The binder covers a mostly helical surface of YhbY, an RNA-binding protein from Escherichia coli. Together with neighbouring loops, this surface presents a mixture of aliphatic and small polar side chains, several acidic groups and an arginine.

Target sequence: MNLSTKQKQHLKGLAHPLKPVVLLGSNGLTEGVLAEIEQALEHHELIKVKIATEDRETKTLIVEAIVRETGACNVQVIGKTLVLYRPTKERKISLPR

The binder is an antibody Fv, and it starts as: VH: QVQLQESGPGLVKPSETLSLTCTVSGFSNKNYAVHWVRQAPGKGLEWLGVISGSGAKLYNTPFTSRLTISVDTSKNQFSLKLSSVTAADTAVYYCARDETSYLDHWGQGTLVTVSS VL: EIVLTQSPDFQSVTPKEKVTITCRASQSVETSLHWYQQKPDQSPKLLIKHASTLESGIPSRFSGSGSGTDFTLTINSLEAEDAATYYCQQGGIGHVTFGQGTKLEIK

A model of the two together, with the target as the first chain:
């Protein structure tokens, strides 16, 4: 799914006060972690995922795997935090046009 | 159907550079990482490194000075260059697709022999 | 670096027997441990992902178990076609390592 720059900016604003709801440990993206991300996306549509790695290349690889497996949009990556968005049928978050 | 296929010269002279290409189909190499793994005759699997469609990459430590892995998303290709080869670099070279830390699809492999 | 040590290195086995191969990690990999089968002159094939999840199309006689540092691959009733070399693999922190392999031969 592709978001416009305006839509991403809107989602960044909504995400700013959020706390991470999923934490990836040293084993990275597991089936259990992926299931947590899926459940959180269905409940909140917009979430933060903490990726506990010191290595920038490893973080990028993990982020790409999460986006691929969930179909969520990468709204931004700041430090060790990934902001993900995936709308549900309920459209709990309204996006600008 | 997901497919990966390695290609390159089967014979390389010592001290020269080994160059291989992994051509992928059935998926977007923009969205997946690909690993390079080699296997010397009669030996086990040796991980060389990984690269994603964005160019993010990691190398196995012994190879950091000799190995270059790259990606061309417009051609559905990943590439490997290993410089200053010796007979110890004779192996079957594989590319394989990363899912969530496991390698779900492998190429057929290509044998590279380093010999005078 | 995480070292994976398989046991045994080699085993001569009789069809229909139960076969157990072990993989020990030098530090915890939780459940991020995967198993591959490699038949002669073929590329490796994924059997088990995330310690215990059977890959699609793999016969149910194969199973995996374990977490942390100790893992097992079990073949409950060995078939002649299962003669191959088996590898464990971890990669949960970005760097991949393989075990040294376990070769199974029929007889």
């Amino acid at each position: 799914m592709n978001l416009s720059t305006k839509q991403k900016q809107h989602l960044k604003g909504l995400a700013h006060p959020l706390k991470p709801v999923v934490l990836l440990g040293s084993n990275g993206l597991t089936e259990g972690v992926l299931a947590e991300i899926e459940q959180a996306l269905e409940h909140h549509e917009l979430i933060k995922v903490k990726i506990a790695t010191e290595d920038r290349e490893t973080k990028t690889l993990i982020v790409e795997a999460i986006v691929r497996e969930t179909g969520a949009c990468n709204v931004q990556v700041i430090g060790k935090t990934l902001v993900l968005y995936r709308p549900t049928k309920e459209r709990k978050i309204s996006l600008p046009r | 159907q997901v497919q990966l296929q390695e290609s390159g010269p089967g014979l390389v002279k010592p001290s020269e550079t080994l160059s291989l290409t992994c051509t992928v189909s059935g998926f977007s190499n923009k969205n997946y990482a690909v690993h390079w793994v080699r296997q010397a005759p009669g030996k086990g699997l040796e991980w060389l490194g990984v690269i994603s469609g964005s160019g993010a990459k990691l190398y196995n430590t012994p190879f950091t000075s000799r190995l270059t892995i790259s990606v061309d998303t417009s051609k559905n290709q990943f590439s490997l260059k290993l410089s200053s080869v010796t007979a110890a670099d004779t192996a079957v070279y594989y590319c394989a697709r990363d899912e969530t830390s496991y390698l779900d699809h492998w190429g057929q492999g290509t044998l590279v022999t380093v010999s005078s | 670096e995480i070292v994976l040590t398989q046991s045994p290195d080699f085993q001569s086995v009789t069809p229909k027997e139960k076969v157990t191969i072990t993989c020990r990690a030098s530090q915890s990999v939780e459940t991020s441990l995967h198993w591959y089968q490699q038949k002669p002159d073929q590329s490796p094939k994924l059997l088990i992902k995330h310690a215990s999840t059977l890959e699609s199309g793999i016969p149910s006689r194969f199973s995996g178990s374990g977490s942390g540092t100790d893992f097992t691959l079990t073949i409950n009733s060995l078939e002649a076609e299962d003669a191959a070399t088996y590898y464990c693999q971890q990669g949960g922190i970005g760097h991949v390592t393989f075990g040294q392999g376990t070769k199974l031969e029929i007889k």

All structures and binding outcomes here come from computation rather than measurement. Binder residues are marked VH or VL, and unmarked residues belong to the target. Numbering runs sequentially along each chain instead of following an antibody scheme. Each step makes one mutation in the running best and is compared with it.

## Step 1: VH A56F

Assume VH A56F is introduced in CDR-H2. Is binding predicted to drop?

Result: Yes, it is predicted to drop sharply. VH Ala56 rests against the target's Thr60, and with phenylalanine the complex can no longer be modelled with confidence. The ring may be too large for the space. The starting design stays.

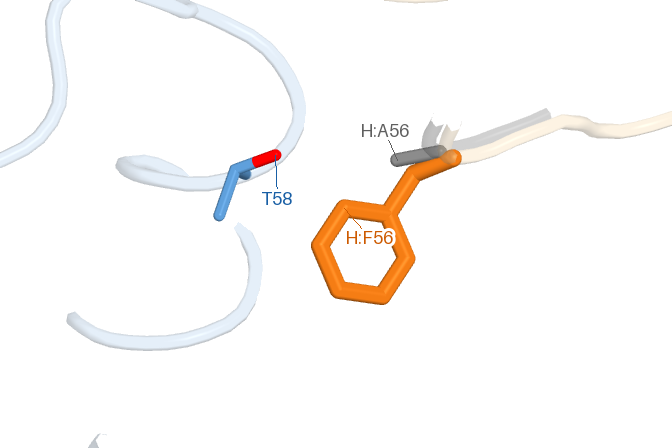
VH A56F near target Thr58, with the old binder laid onto the new pose, the old side chain gray, the new one orange and the target blue. Only one of the repeated predictions is pictured each time, with dashes for its possible hydrogen bonds; some don't hold up in repeat predictions, and the text doesn't count them.

## Step 2: VH T100I

What does VH T100I, in CDR-H3, do to the strength of the complex?

Result: It is predicted to strengthen it greatly. Threonine lies against Glu69 alone, whereas isoleucine also reaches Leu29, Thr30 and Leu34. Trading a hydroxyl for more hydrocarbon probably suits these leucines. Among other gains, VH Ser101 forms a hydrogen bond to the Leu29 backbone. This becomes the running best.

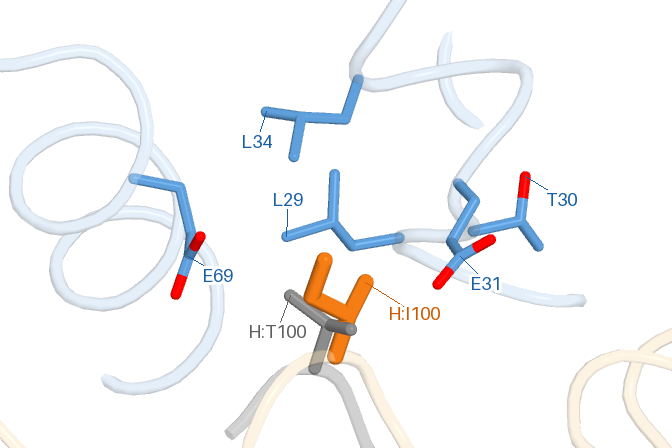
VH T100I with target Leu29, Thr30, Glu31, Leu34 and Glu69.

## Step 3: VH N31G

If we swap in VH N31G, in CDR-H1, does the binder hold onto the target any differently?

Result: Not really; the predicted hold is about the same. Glycine gives up asparagine's packing against Arg68 but keeps the backbone hydrogen bond to it, which suggests that the side chain contributes little. The mutation is not kept.

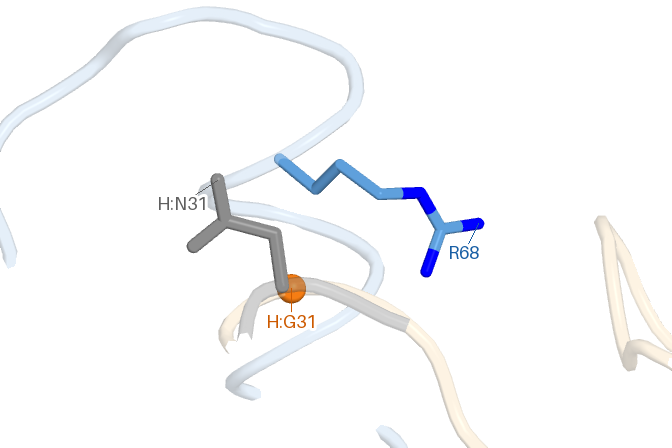
VH N31G with target Arg68.

## Step 4: VH S52R

If you try VH S52R in CDR-H2, what outcome for binding do you anticipate?

Result: A large predicted decline. VH Ser52 hydrogen-bonds to Glu64. Arginine could in principle pair with that glutamate, yet no reliable bound arrangement emerges, perhaps because so long a side chain cannot fit where serine does. Serine stays.

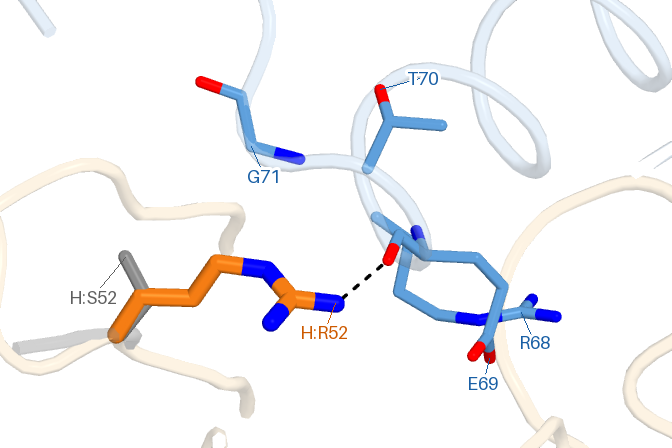
VH S52R with target Arg68, Glu69, Thr70 and Gly71, the old binder laid onto the new pose.

## Step 5: VH Y32D

Suppose CDR-H1 carries VH Y32D. Is binding predicted to drop?

Result: Yes, it is predicted to drop. Tyrosine leans on Arg68, and aspartate replaces that contact with a salt bridge. Although some contacts appear elsewhere, VH Glu99 loses its backbone hydrogen bond to Arg68 and VH Ile100 leaves Leu29. The new charge pair may not repay the cost of stripping water from a carboxylate. Tyrosine stays.

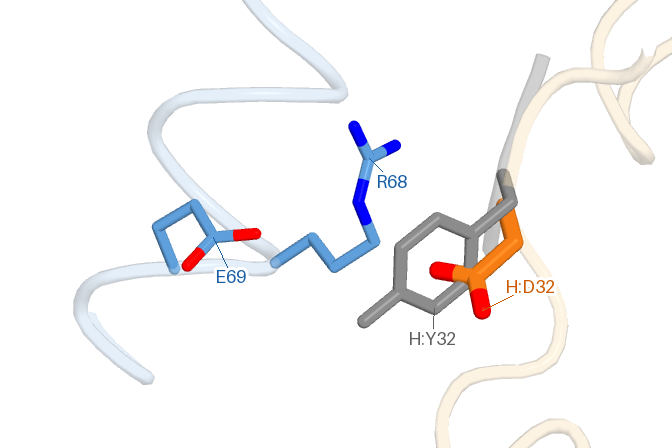
VH Y32D with target Arg68 and Glu69.

## Step 6: VH A56K

What does VH A56K, in CDR-H2, do to the strength of the complex?

Result: It is predicted to weaken it severely. In the running best, alanine nestles against Thr60 and Leu61, while the lysine variant has no trustworthy placement. Phenylalanine and lysine differ in chemistry but are both large, so size is the likely problem. Alanine is retained.

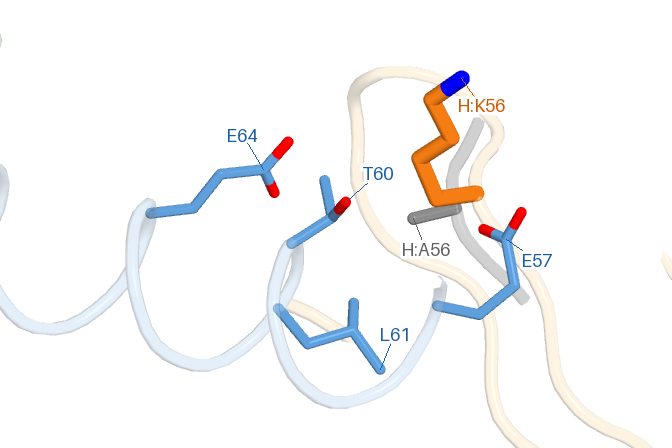
VH A56K with target Glu57, Thr60, Leu61 and Glu64.

## Step 7: VL S28Q

With VL S28Q in CDR-L1, does the binder hold on any differently?

Result: No, the prediction is much as before. Serine only grazes Asn27, and the longer glutamine does no more, so this position seems peripheral. The running best is unchanged.

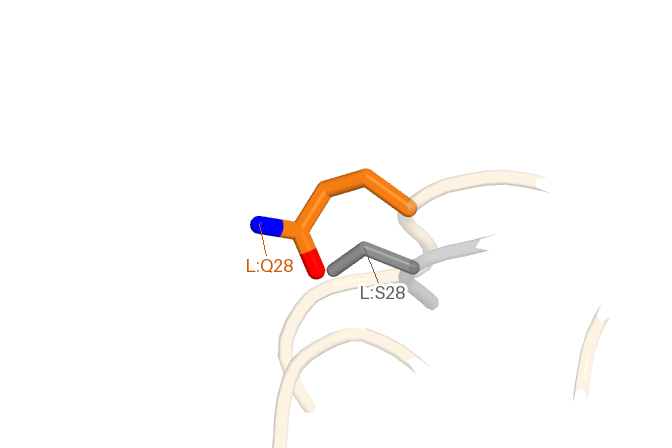
VL S28Q, with no target residue close enough to be drawn.

## Step 8: VL T53Q

What would you anticipate for binding from VL T53Q, in CDR-L2?

Result: Essentially no predicted change. Threonine hardly reaches Glu31, and glutamine forms a hydrogen bond to it. Meanwhile VH Ile100 loses Leu34 and VL His50 loses Thr30. These losses may offset the bond, or it may be worth little more than a bond to water. Threonine stays.

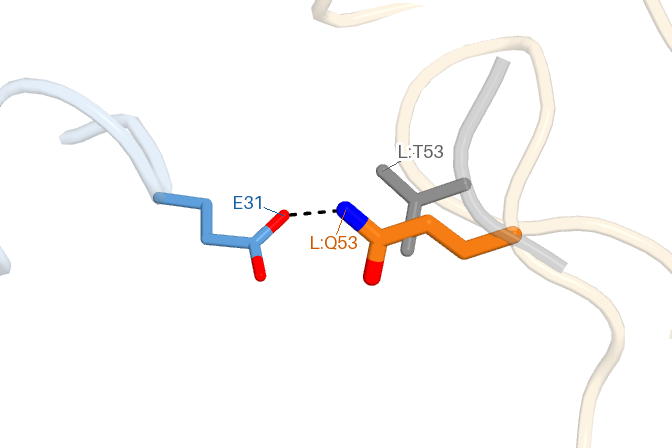
VL T53Q with target Glu31.

## Step 9: VH Y32I

Assume VH Y32I is introduced in CDR-H1. Is binding predicted to drop?

Result: No, it is predicted to stay level. Isoleucine largely gives up tyrosine's contact with Arg68, while VH Asn31 shifts to engage Glu64. The contacts lost elsewhere match those lost with aspartate, so aspartate's penalty may come from its charge more than from removing the ring. The mutation is not kept.

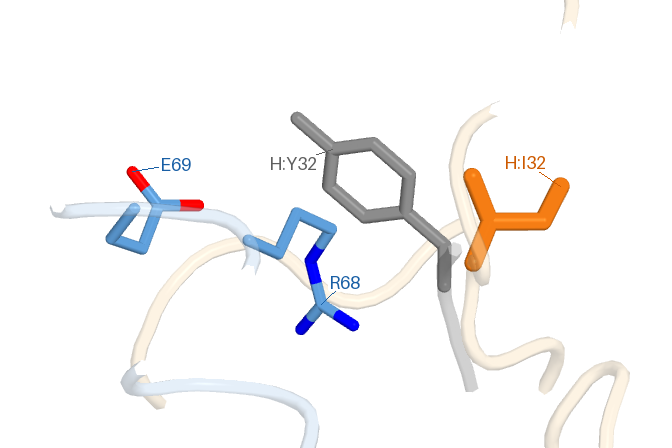
VH Y32I with target Arg68 and Glu69.

## Step 10: VL I93M

What does VL I93M, in CDR-L3, do to the strength of the complex?

Result: It strengthens the modelled complex. Isoleucine touches Leu29, Leu61 and Ile62, whereas methionine touches Leu29, Ile62 and Ala65. Its longer, flexible side chain probably follows this nonpolar patch more closely. The mutation is carried forward.

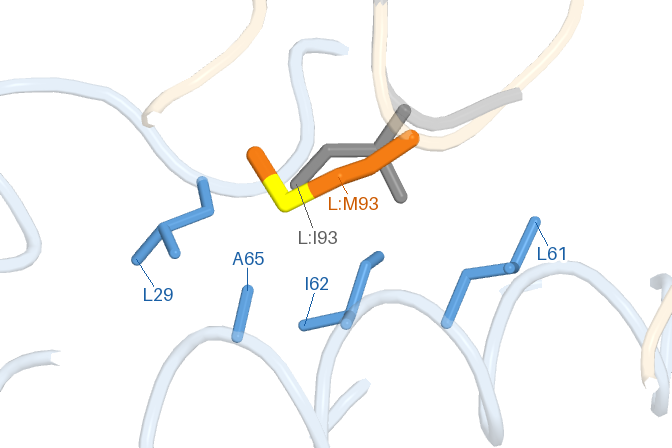
VL I93M with target Leu29, Leu61, Ile62 and Ala65.

## Step 11: VL M93V

If we swap in VL M93V at the same position, does the hold change?

Result: Yes, it is predicted to loosen slightly. Valine meets Leu61 and Ile62 but loses methionine's contacts with Leu29 and Ala65. Reach therefore appears to matter among these nonpolar side chains. Methionine stays.

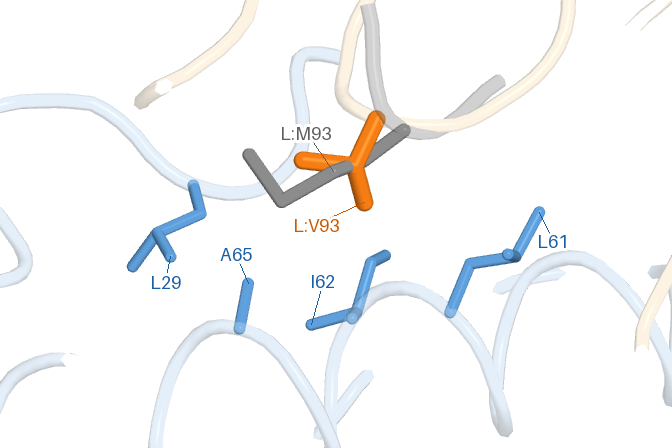
VL M93V with target Leu29, Leu61, Ile62 and Ala65.

## Step 12: VH D98L

If you try VH D98L in CDR-H3, what do you expect for binding?

Result: A predicted decline. Neither residue does more than brush Arg68, but the neighbours change. Despite some new contacts, VH Glu99 and VH Ser101 lose their hydrogen bonds to the target, and VH Ile100 leaves Glu69. Aspartate may help shape the loop, and it is retained.

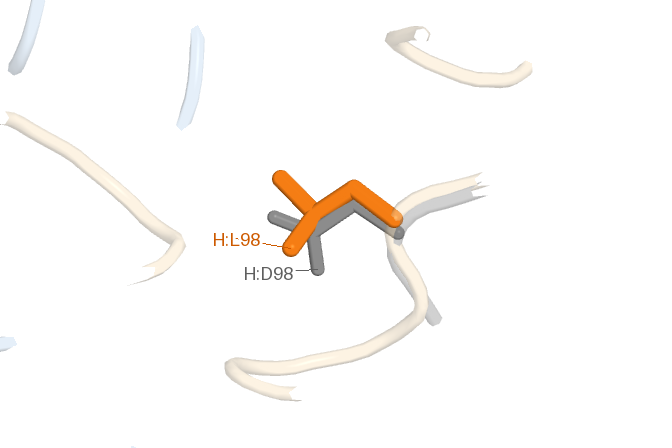
VH D98L, with no target residue close enough to be drawn.

## Step 13: VL V29H

Suppose CDR-L1 carries VL V29H. Is binding predicted to drop?

Result: No, it is predicted to rise slightly. Valine scarcely meets Asn27, while histidine lies against it and makes a hydrogen bond. A polar ring plausibly suits this asparagine better than a short hydrocarbon does. This becomes the running best.

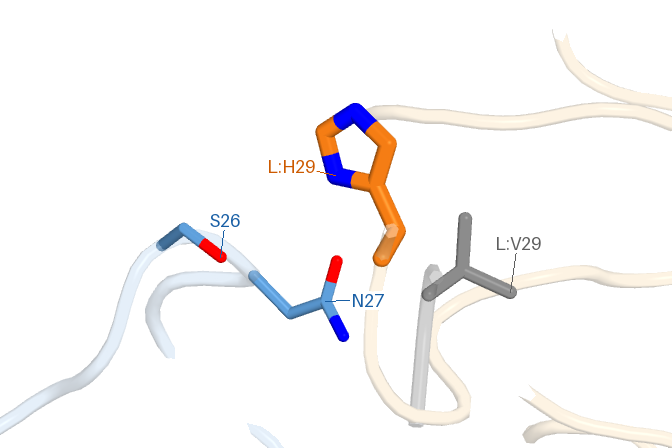
VL V29H with target Ser26 and Asn27.

## Step 14: VH S101T

What does VH S101T, in CDR-H3, do to the strength of the complex?

Result: It is predicted to weaken it. Threonine keeps a hydroxyl but lacks serine's hydrogen bond to the Leu29 backbone. VH Ile100 also loses Glu69 and VL His50 loses Glu31, although VL Glu30 gains contacts. The added branch may crowd the site and displace its neighbours. The mutation is dropped.

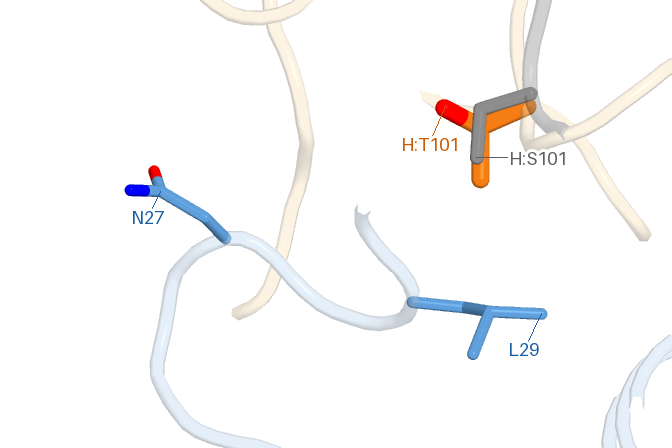
VH S101T with target Asn27 and Leu29.

## Step 15: VH S101A

If we swap in VH S101A, does the binder hold on any differently?

Result: Yes, it is predicted to hold slightly better. Alanine also gives up the hydrogen bond and only skims Leu29, so the contacts do not explain the gain. Taken with threonine, it suggests that small size matters more here than a hydroxyl. Alanine is carried forward.

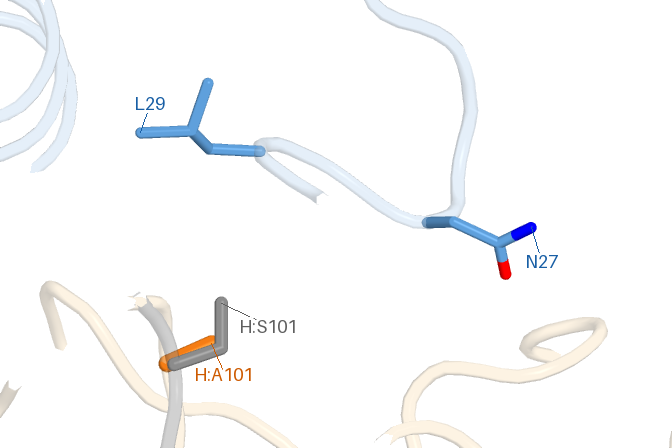
VH S101A with target Asn27 and Leu29.

## Step 16: VH I100L

What outcome for binding would you anticipate from VH I100L, in CDR-H3?

Result: Essentially no computed change. Leucine keeps Leu29 and exchanges Thr30, Leu34 and Glu69 for Glu31, which VH Tyr102 now also lies against. Either isomer seems to supply enough nonpolar surface. Isoleucine stays.

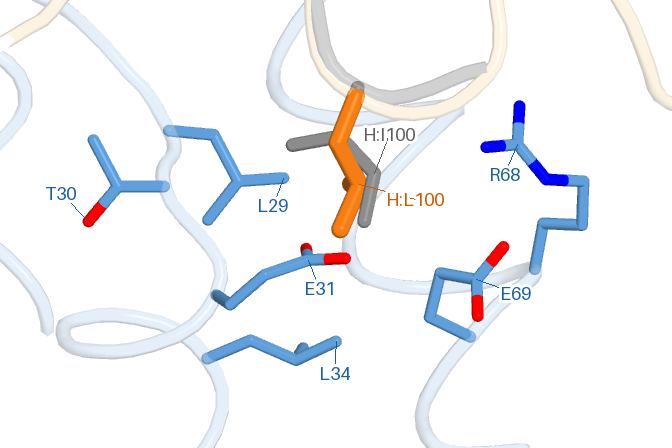
VH I100L with target Leu29, Thr30, Glu31, Leu34, Arg68 and Glu69.

## Step 17: VH K57N

Assume VH K57N is introduced in CDR-H2. Is binding predicted to drop?

Result: No, it is predicted to stay level. Both residues hydrogen-bond to the target's Glu57 through their backbone, which probably explains why lysine's charge is dispensable. The running best is unchanged.

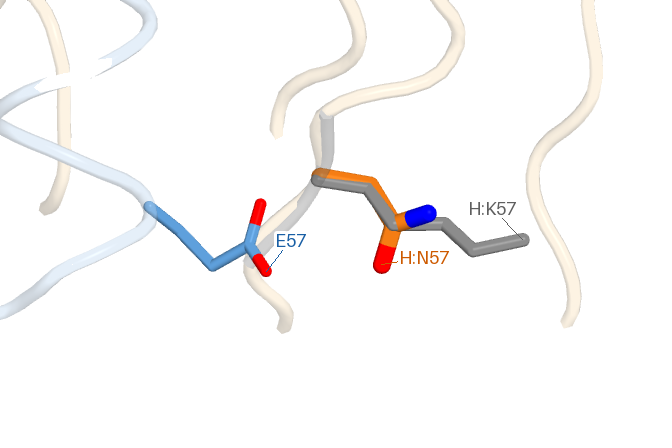
VH K57N with target Glu57.

## Step 18: VH E99R

What does VH E99R, in CDR-H3, do to the strength of the complex?

Result: Nothing notable is predicted. Glutamate forms a salt bridge with Arg68 while sitting near the like-charged Glu69. Arginine reverses this, pairing with Glu69 while sitting near Arg68. Each keeps the backbone hydrogen bond to Arg68 and has one attraction and one repulsion, so the balance is plausibly similar. Glutamate stays.

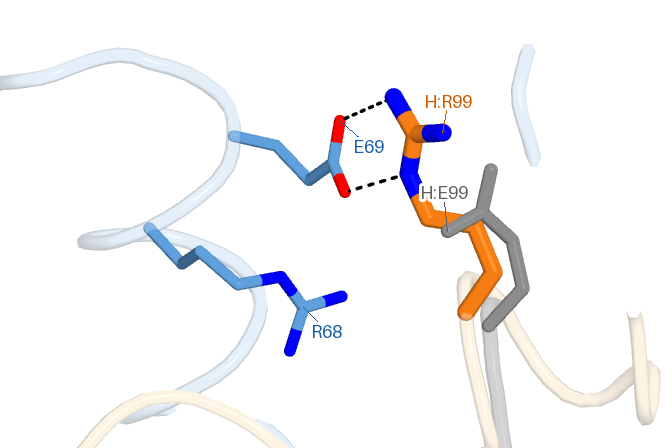
VH E99R with target Arg68 and Glu69.

## Step 19: VH L58T

With VH L58T in CDR-H2, does the binder hold on any differently?

Result: Yes, it is predicted to lose a little hold. Leucine rests on Glu57, whereas threonine makes only glancing contact with Asp55, Glu57 and Thr58. VL Met93 also loses Ala65. The shorter side chain probably covers this edge less well, and leucine stays.

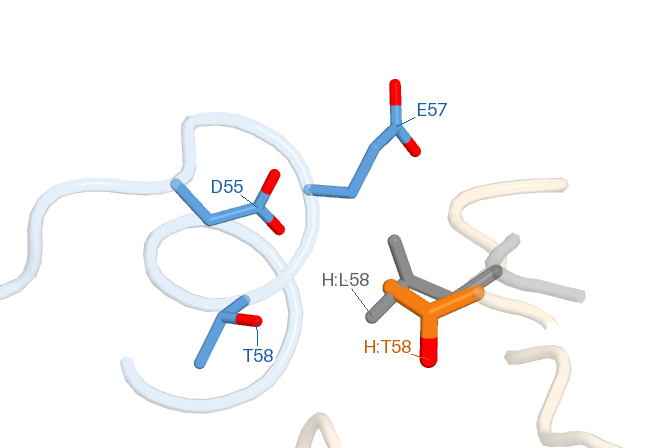
VH L58T with target Asp55, Glu57 and Thr58.

## The design and its target

The overall best carries VH T100I, VH S101A, VL V29H and VL I93M. It is predicted to bind far better than the starting design, and its interface is modelled with confidence.

Its sequence is: VH: QVQLQESGPGLVKPSETLSLTCTVSGFSNKNYAVHWVRQAPGKGLEWLGVISGSGAKLYNTPFTSRLTISVDTSKNQFSLKLSSVTAADTAVYYCARDEIAYLDHWGQGTLVTVSS VL: EIVLTQSPDFQSVTPKEKVTITCRASQSHETSLHWYQQKPDQSPKLLIKHASTLESGIPSRFSGSGSGTDFTLTINSLEAEDAATYYCQQGGMGHVTFGQGTKLEIK

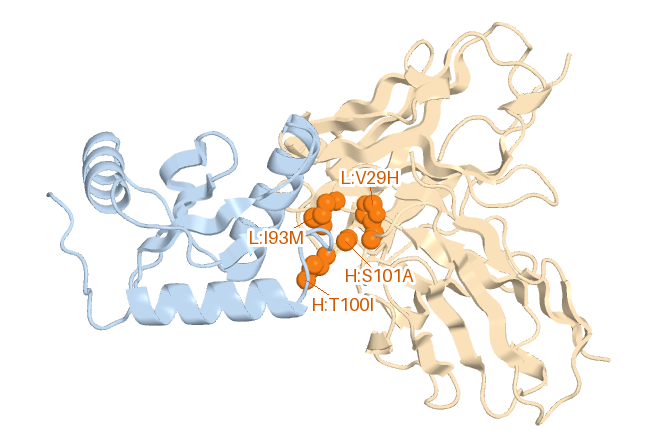
The whole final complex, with the target pale blue, the binder pale orange and the side chains that differ from the start as orange spheres.

Above all, the predictions favor nonpolar contact around the target's Leu29. Isoleucine or leucine serves at VH 100, and methionine does best of those tried at VL 93, where it spans Leu29, Leu61, Ile62 and Ala65 in the final model. Leucine at VH 58 has a small advantage. So does histidine at VL 29, although its bond to Asn27 does not appear in every model.

Around this patch, VH Ser52 and VH Ser54 hydrogen-bond to Glu64. The backbone of VH 57 engages Glu57, and those of VH 31 and VH 99 engage Arg68, with all three positions tolerating the substitutions tried.

The predictions also favor keeping alanine at VH 56 and VH 101, serine at VH 52 and aspartate at VH 98. They argue against bulk at VH 52 or VH 56, threonine at VH 101 and aspartate at VH 32, even though that aspartate adds a salt bridge.